Editing a minibinder against molybdopterin-guanine dinucleotide biosynthesis protein B

The target is molybdopterin-guanine dinucleotide biosynthesis protein B from Loigolactobacillus: MVAPLQVVGFKKSGKTTTINDFLAVLKRQHQPVCVLKHDAHNAQMDQAGTDTARFTAAGAQTVLLATDQATMVQQQITQPPTAAQLIAAYAQPEQFCLLEGFKAAAYPKLVLVRPGERPTDFKQLSHITAYASLHTPEFSACLDFSTSAQRQAWFTTYLQKEGF

The starting design is an 83-residue minibinder: SNFLALEVLTDEAREEVRRIIRRGMRRYSGERRRILREILELVDEATIYRINPNRLAVPVNFRGGLYILGLFADGRFQLVRDD

Structure prediction before any mutation:
Amino acid sequence: MVAPLQVVGFKKSGKTTTINDFLAVLKRQHQPVCVLKHDAHNAQMDQAGTDTARFTAAGAQTVLLATDQATMVQQQITQPPTAAQLIAAYAQPEQFCLLEGFKAAAYPKLVLVRPGERPTDFKQLSHITAYASLHTPEFSACLDFSTSAQRQAWFTTYLQKEGF
Amino acid sequence: SNFLALEVLTDEAREEVRRIIRRGMRRYSGERRRILREILELVDEATIYRINPNRLAVPVNFRGGLYILGLFADGRFQLVRDD
């Protein structure tokens, strides 16, 4: 069983850019993937002014949007689920799981650092596998992720080590 | 609770989980089969959640850690750490 990989870091550290590069690797390998994102800033789940947003505002606990190609589900919750609960409910067994955030979870983590940040800024995090910068690395353990090729090469090696 | 699922606490649900785990033990070998064999011994005390007709989730204390076993009716599974 291969554990999820978390990509963590402060705002504008390059989490989404990095995850998109990792998705490109998984696509070339024909590896199914589940992506989970935790947003601590109360992201808007639905576009304002749509019928589905109005249904939520009117008190619907669950709203579904179905098209010929996809289904989207929005559920109001009283307690946030853990990453494990979300994976168990929504991921398929063959999918590799990528997590943007969920920093309290105890999966292997790639920490993306911003200029001036150091490992001591992340000492509360568990299971750190690597530090990387999409800018210039500022300490010896920090990987250079300034290019898409570097991010993709690292992840290809990571997947091979994990038995993919 | 917020497992996004219906908690099921009947003897029938426990027998269904056991049947699926045994199906998975026939499907898998090696470490995956050993995991299922070990978890089979934990089912008597486990809380069971039904995600949908073909999918169950079983939180377990397994090898000293908190996990959620995701079970599919055909015996496929995933085991996800939840601590």

The site centers on a target helix, Ala84 to Tyr90, and the loop after it, Ala91 to Glu94. Its alanines at 84, 88 and 89 offer a low, nonpolar surface to the binder's strands. Binder Ile68 and Val80 lie against the helix, while binder Arg55 hydrogen-bonds to the backbone at its end. All structures and outcomes here come from model predictions, not experiments.

Each candidate is made by editing the template, meaning the best binder so far, and replaces it only by ranking higher.

The first candidate carries Gln78→Asn, shortening a side chain on the binder's fourth strand that rests against target Pro93. The edit is predicted to be harmless, but brings no gain and is not kept. Asn78 only grazes target Ile87, Ala88, Ala91 and Pro93, suggesting that glutamine's closer contact is worth little.

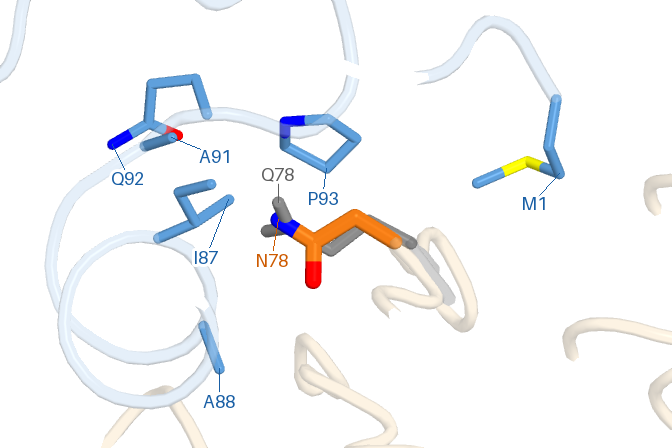
Gln78→Asn, with the old side chain in gray, the new one in orange, and target residues including Ile87, Ala88, Ala91 and Pro93 in blue. Dashes in these pictures mark polar contacts in a single prediction; the discussion ignores those that don't recur across predictions.

Gly70→Ala adds a methyl group on the third strand, where glycine has no lasting target contact. This candidate ranks higher and becomes the template. Ala70 meets target Ala88, probably filling a small nonpolar gap.

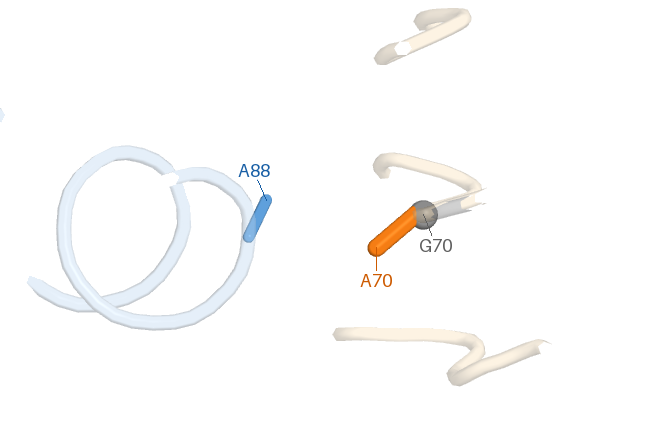
Gly70→Ala beside target Ala88.

Gln78→Ser returns to the glutamine lying against target Pro93. The edit is predicted to be helpful and is kept. Serine only brushes target Met1, Gln92 and Pro93, so added contact does not explain the gain. Perhaps an amide side chain is a poor match for this spot.

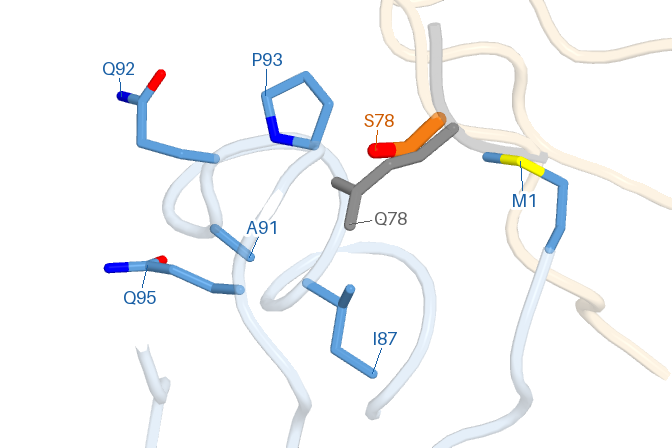
Gln78→Ser among target residues including Met1, Gln92 and Pro93.

Next, Ala70→Ile enlarges the side chain facing target Ala88, while Asp83→Val changes the binder's last residue, which skims target Ala106. The pair ranks far lower and is dropped. No reliable bound arrangement emerges. Isoleucine may be too bulky to fit against the helix, though the edits cannot be judged separately.

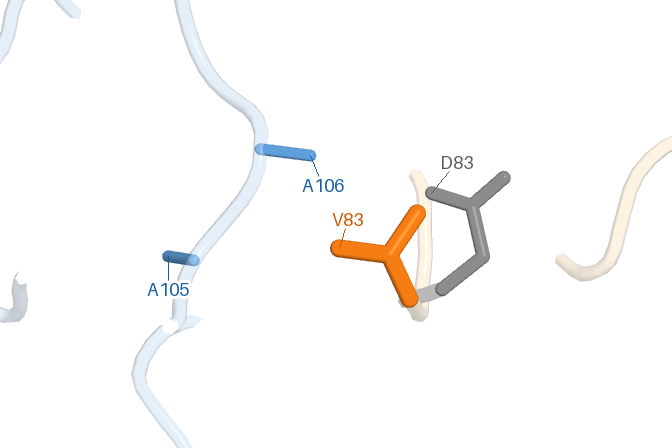
Asp83→Val near target Ala105 and Ala106.

Ser1→Tyr, Arg76→His and Phe77→Val come together. In the template, Ser1 grazes target Thr78, Arg76 touches target Pro93 and forms a salt bridge with Glu94, and Phe77 leans on target Met1. The set is predicted to be very harmful. Tyr1 reaches target Gln85 and His76 still meets Pro93, but the salt bridge is gone and Val77 hardly reaches Met1. Either loss could contribute.

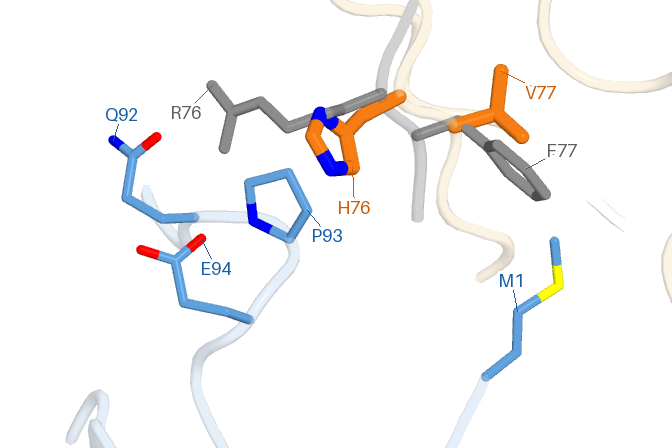
Arg76→His and Phe77→Val with target Met1, Gln92, Pro93 and Glu94.

Another candidate combines Leu4→Tyr, Phe77→Leu and Val80→Ile. Leu4 contacts target Gln85, Phe77 target Met1, and Val80 target Ala84 and Ile87. It ranks lower. Tyr4 keeps Gln85 and Ile80 adds target Ala88, but Leu77 leaves Met1 and binder Phe72 loses target Gln92. Extra bulk against the helix may disturb the fit along the loop, though no single edit can be blamed.

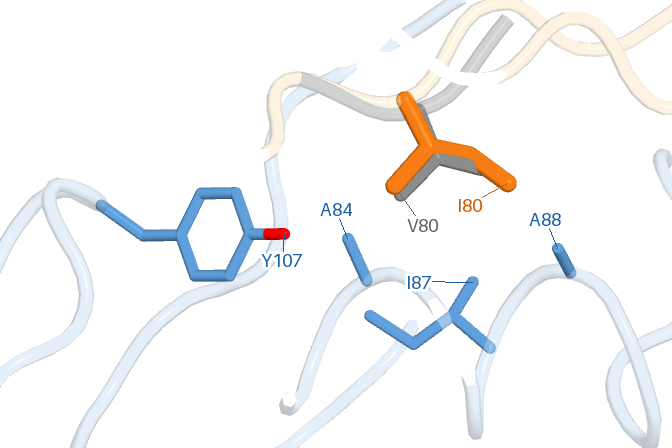
Val80→Ile with target Ala84, Ile87, Ala88 and Tyr107.

Ala5→Gly removes a methyl group in the binder's opening loop, at a position with no regular target partner. The candidate ranks higher, so the glycine stays. It has no partner either, and the contacts leave the gain unexplained. A more flexible loop might settle more easily.

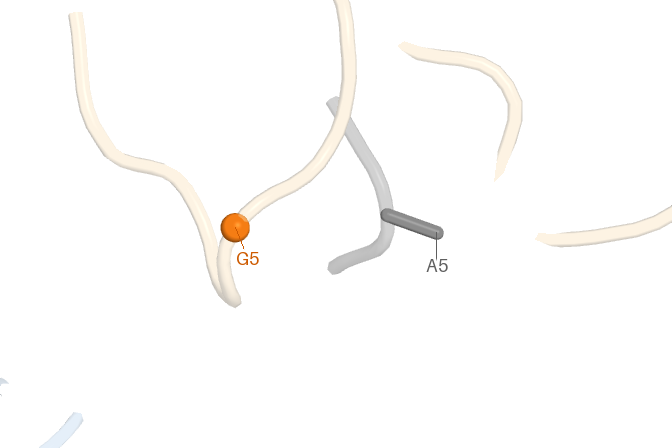
Ala5→Gly, with the old binder overlaid on the new pose and no target residue near enough to draw.

Phe77→Glu puts a charge in place of a ring that now lightly touches target Met1 and Pro93. This ranks far lower. Glu77 makes only faint contact with Met1, and binder Phe72 loses target Gln92, although binder Phe3 gains contacts. The ring may support the fourth strand in a way its light target contacts do not reveal.

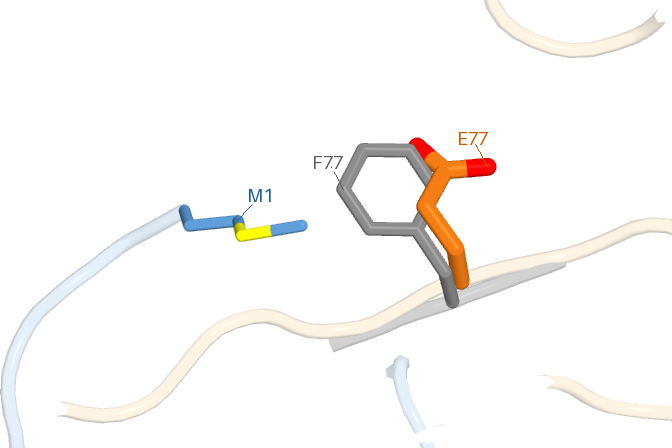
Phe77→Glu beside target Met1.

Leu4→Phe and Asp82→Leu alter opposite ends of the binder. Leu4 now sits against target Pro81, while Asp82 hydrogen-bonds to target Thr82 and touches Ala84. Together they are predicted to be harmful. Phe4 shifts to target Gln85 and Ala88, and Leu82 only skims Ala84. Leucine's side chain cannot make the hydrogen bond, a plausible part of the cost.

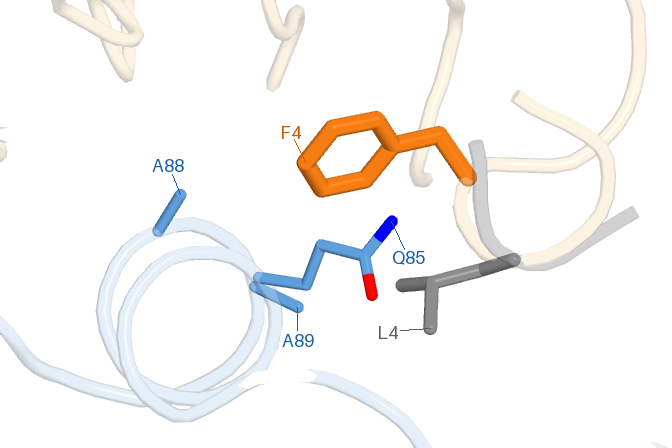
Leu4→Phe with target Gln85, Ala88 and Ala89, the old binder overlaid on the new pose.

Phe72→Leu trims a third-strand residue that covers target Gln92 and Pro93. It ranks about level, and the template stands. Leu72 holds Pro93 but lets go of Gln92, so a smaller nonpolar group seems adequate. Losing Gln92 alone is therefore unlikely to explain the earlier setbacks.

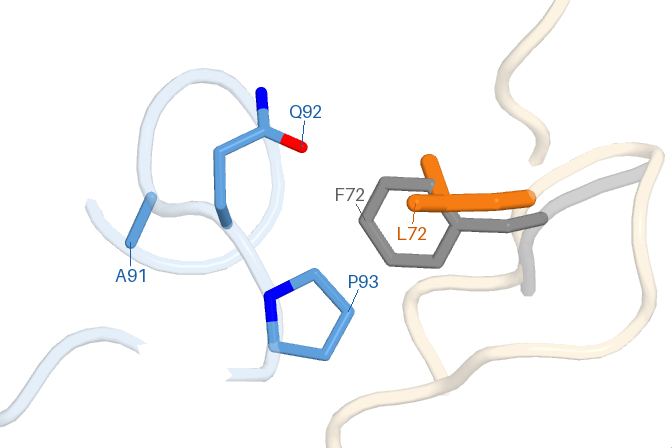
Phe72→Leu beside target Ala91, Gln92 and Pro93.

Val80→Leu lengthens the fourth-strand side chain facing target Ala84 and Ile87. The edit is predicted to be harmful. Leu80 keeps both partners and adds Ala88, while binder Phe72 loses target Gln92, just as in the candidate with Ile80. A larger residue here may nudge the strands out of their preferred position.

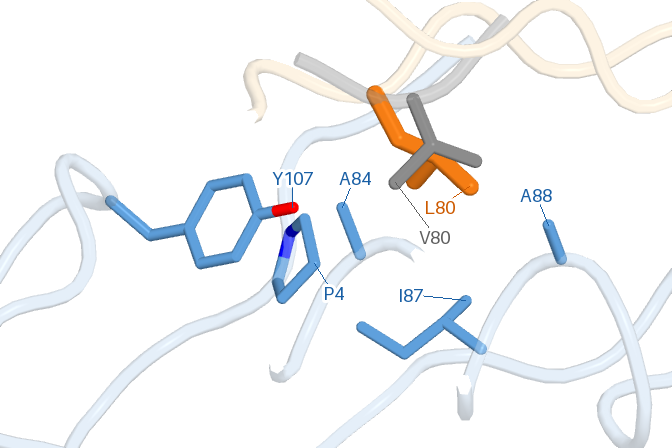
Val80→Leu with target Pro4, Ala84, Ile87, Ala88 and Tyr107.

The next candidate carries Val8→Ala, Ile51→Val and Ala73→Ser. Of the old residues, only Ile51 on the first strand has a consistent partner, target Ala89. The combination ranks higher, and all three edits enter the template. Val51 still meets Ala89, the other two remain without partners, and binder Leu4 gains target Gln85. A subtle change of fit is possible, but the credit cannot be divided.

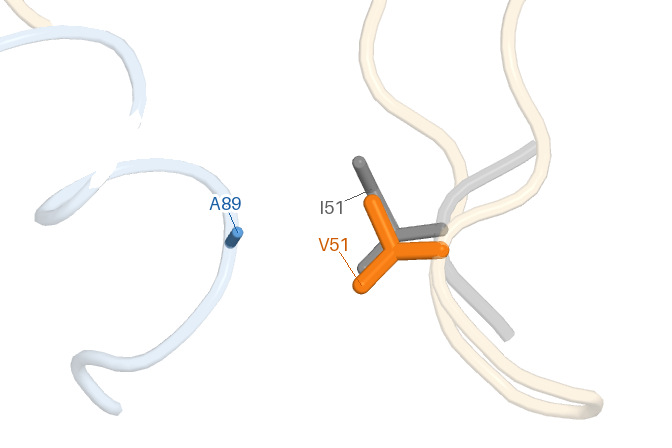
Ile51→Val beside target Ala89.

Leu4→Pro changes a loop residue touching target Pro81 and Gln85, and Asp11→Pro changes one in the binder's first helix with no regular target contact. The result ranks lower. Binder Pro4 retains only target Pro81, and Pro11 gains nothing. The lost contact or proline's backbone constraints could be responsible.

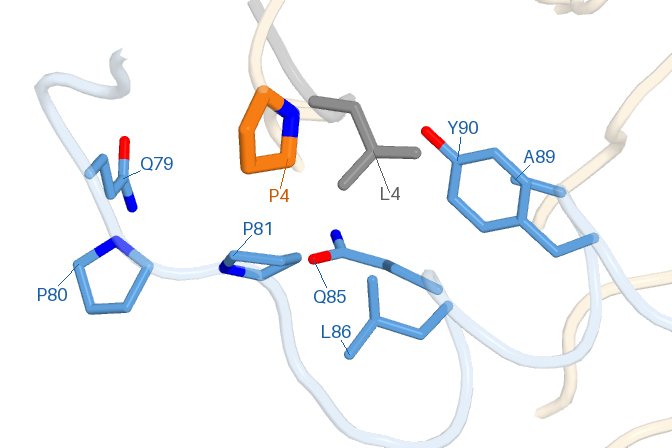
Leu4→Pro among target residues including Pro81, Gln85 and Leu86.

Glu7→Pro stiffens the opening loop at a residue that does not engage the target. It is predicted to be harmless, leaving the template as it is. Pro7 also stays clear of the target, and the loop apparently tolerates rigidity here.

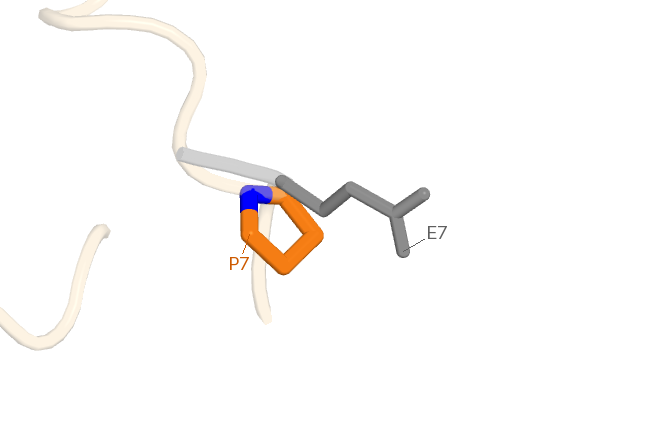
Glu7→Pro, with no target residue close enough to show.

Ala70→Asn replaces the methyl group against target Ala88 with a larger, polar side chain. The candidate ranks far lower, and its placement on the target is too uncertain to read contacts from. Together with the Ile70 candidate, this suggests room for a methyl group and little more.

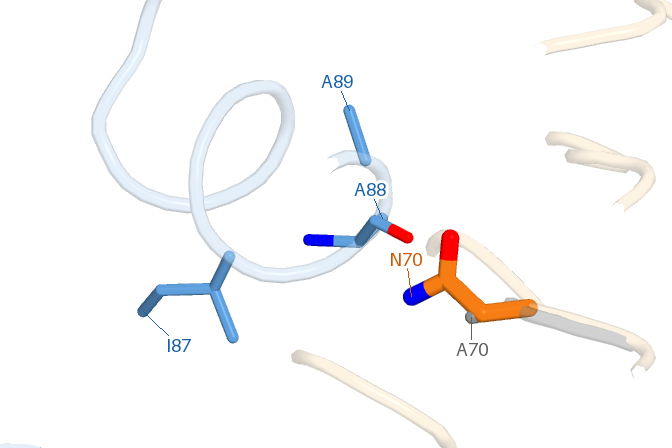
Ala70→Asn overlaid on the earlier design's pose, with target Ile87, Ala88 and Ala89.

Leu9→Asn makes a loop position polar, where leucine has no persistent target contact. The edit is predicted to be harmful. Asn9 has none either, but binder Leu4 loses target Pro81 and binder Val80 loses a contact it had acquired with target Ala88, while binder Phe3 gains others. Leucine may help position the loop from within the binder.

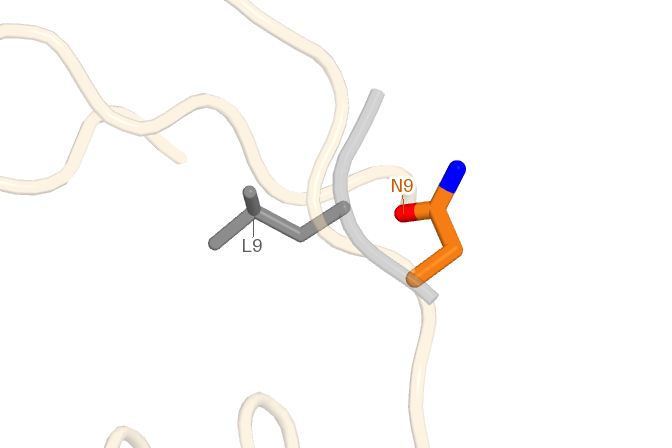
Leu9→Asn, with the old binder superimposed on the new pose and no target residue within drawing range.

Pro59→Val changes a second-strand residue without a target partner, alongside Ser78→Leu, where serine brushes target Gln92 and Pro93. This pair ranks higher and is kept. Leu78 settles against target Ala91, Gln92 and Pro93, and binder Val80 trades target Ala88 for Tyr107. Leucine probably covers the loop's nonpolar surface better. Val59 gains no contact, but valine generally suits a strand better than proline, so either edit may contribute.

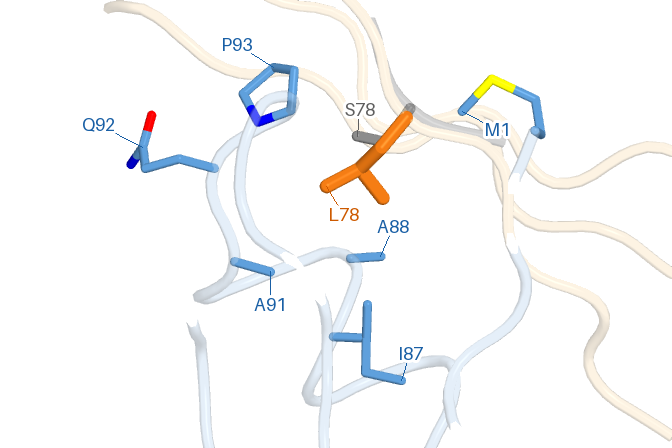
Ser78→Leu among target residues including Ala91, Gln92 and Pro93.

That candidate is the best overall, ranking far higher than the start with a confidently predicted interface. It carries Ala5→Gly, Val8→Ala, Ile51→Val, Pro59→Val, Gly70→Ala, Ala73→Ser and Gln78→Leu.

Its sequence is: SNFLGLEALTDEAREEVRRIIRRGMRRYSGERRRILREILELVDEATIYRVNPNRLAVVVNFRGGLYILALFSDGRFLLVRDD

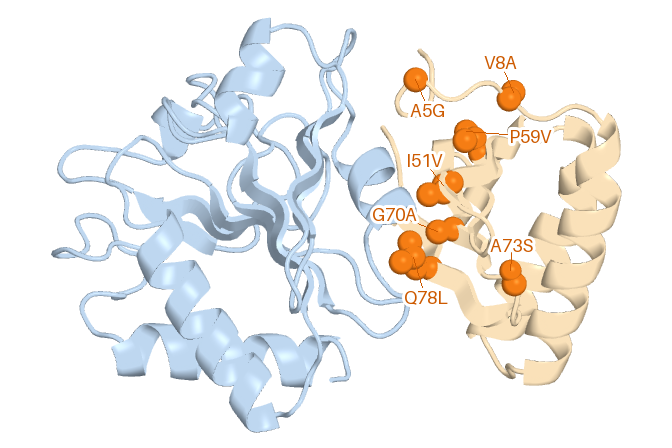
The final complex, with the target in pale blue, the binder in pale orange and side chains that differ from the start as orange spheres.

Against this target, the predictions favor a closely fitted nonpolar face over the helix. On the binder, that means alanine at 70 opposite target Ala88 and valine at 80 opposite target Ala84 and Ile87, accompanied by Val51 and Ile68. Around target Pro93, they favor phenylalanine or leucine at binder position 72, phenylalanine at 77 near target Met1 and, on the evidence of a paired edit, leucine at 78.

Polar contacts border this face in the best model. Binder Arg76 pairs with target Glu94 and binder Asp82 with target Thr82, and candidates replacing them rank lower, though always with other edits present. Binder Arg55 hydrogen-bonds to the backbone at the helix's end, and binder Arg81 makes a backbone hydrogen bond to target Tyr107, but neither is tested by an edit.

The predictions disfavor anything tried that is larger than alanine at binder position 70 or valine at 80, as well as glutamate at 77 and asparagine at 9. Over this helix, a side chain of fitting size appears to matter more than one that reaches extra neighbors.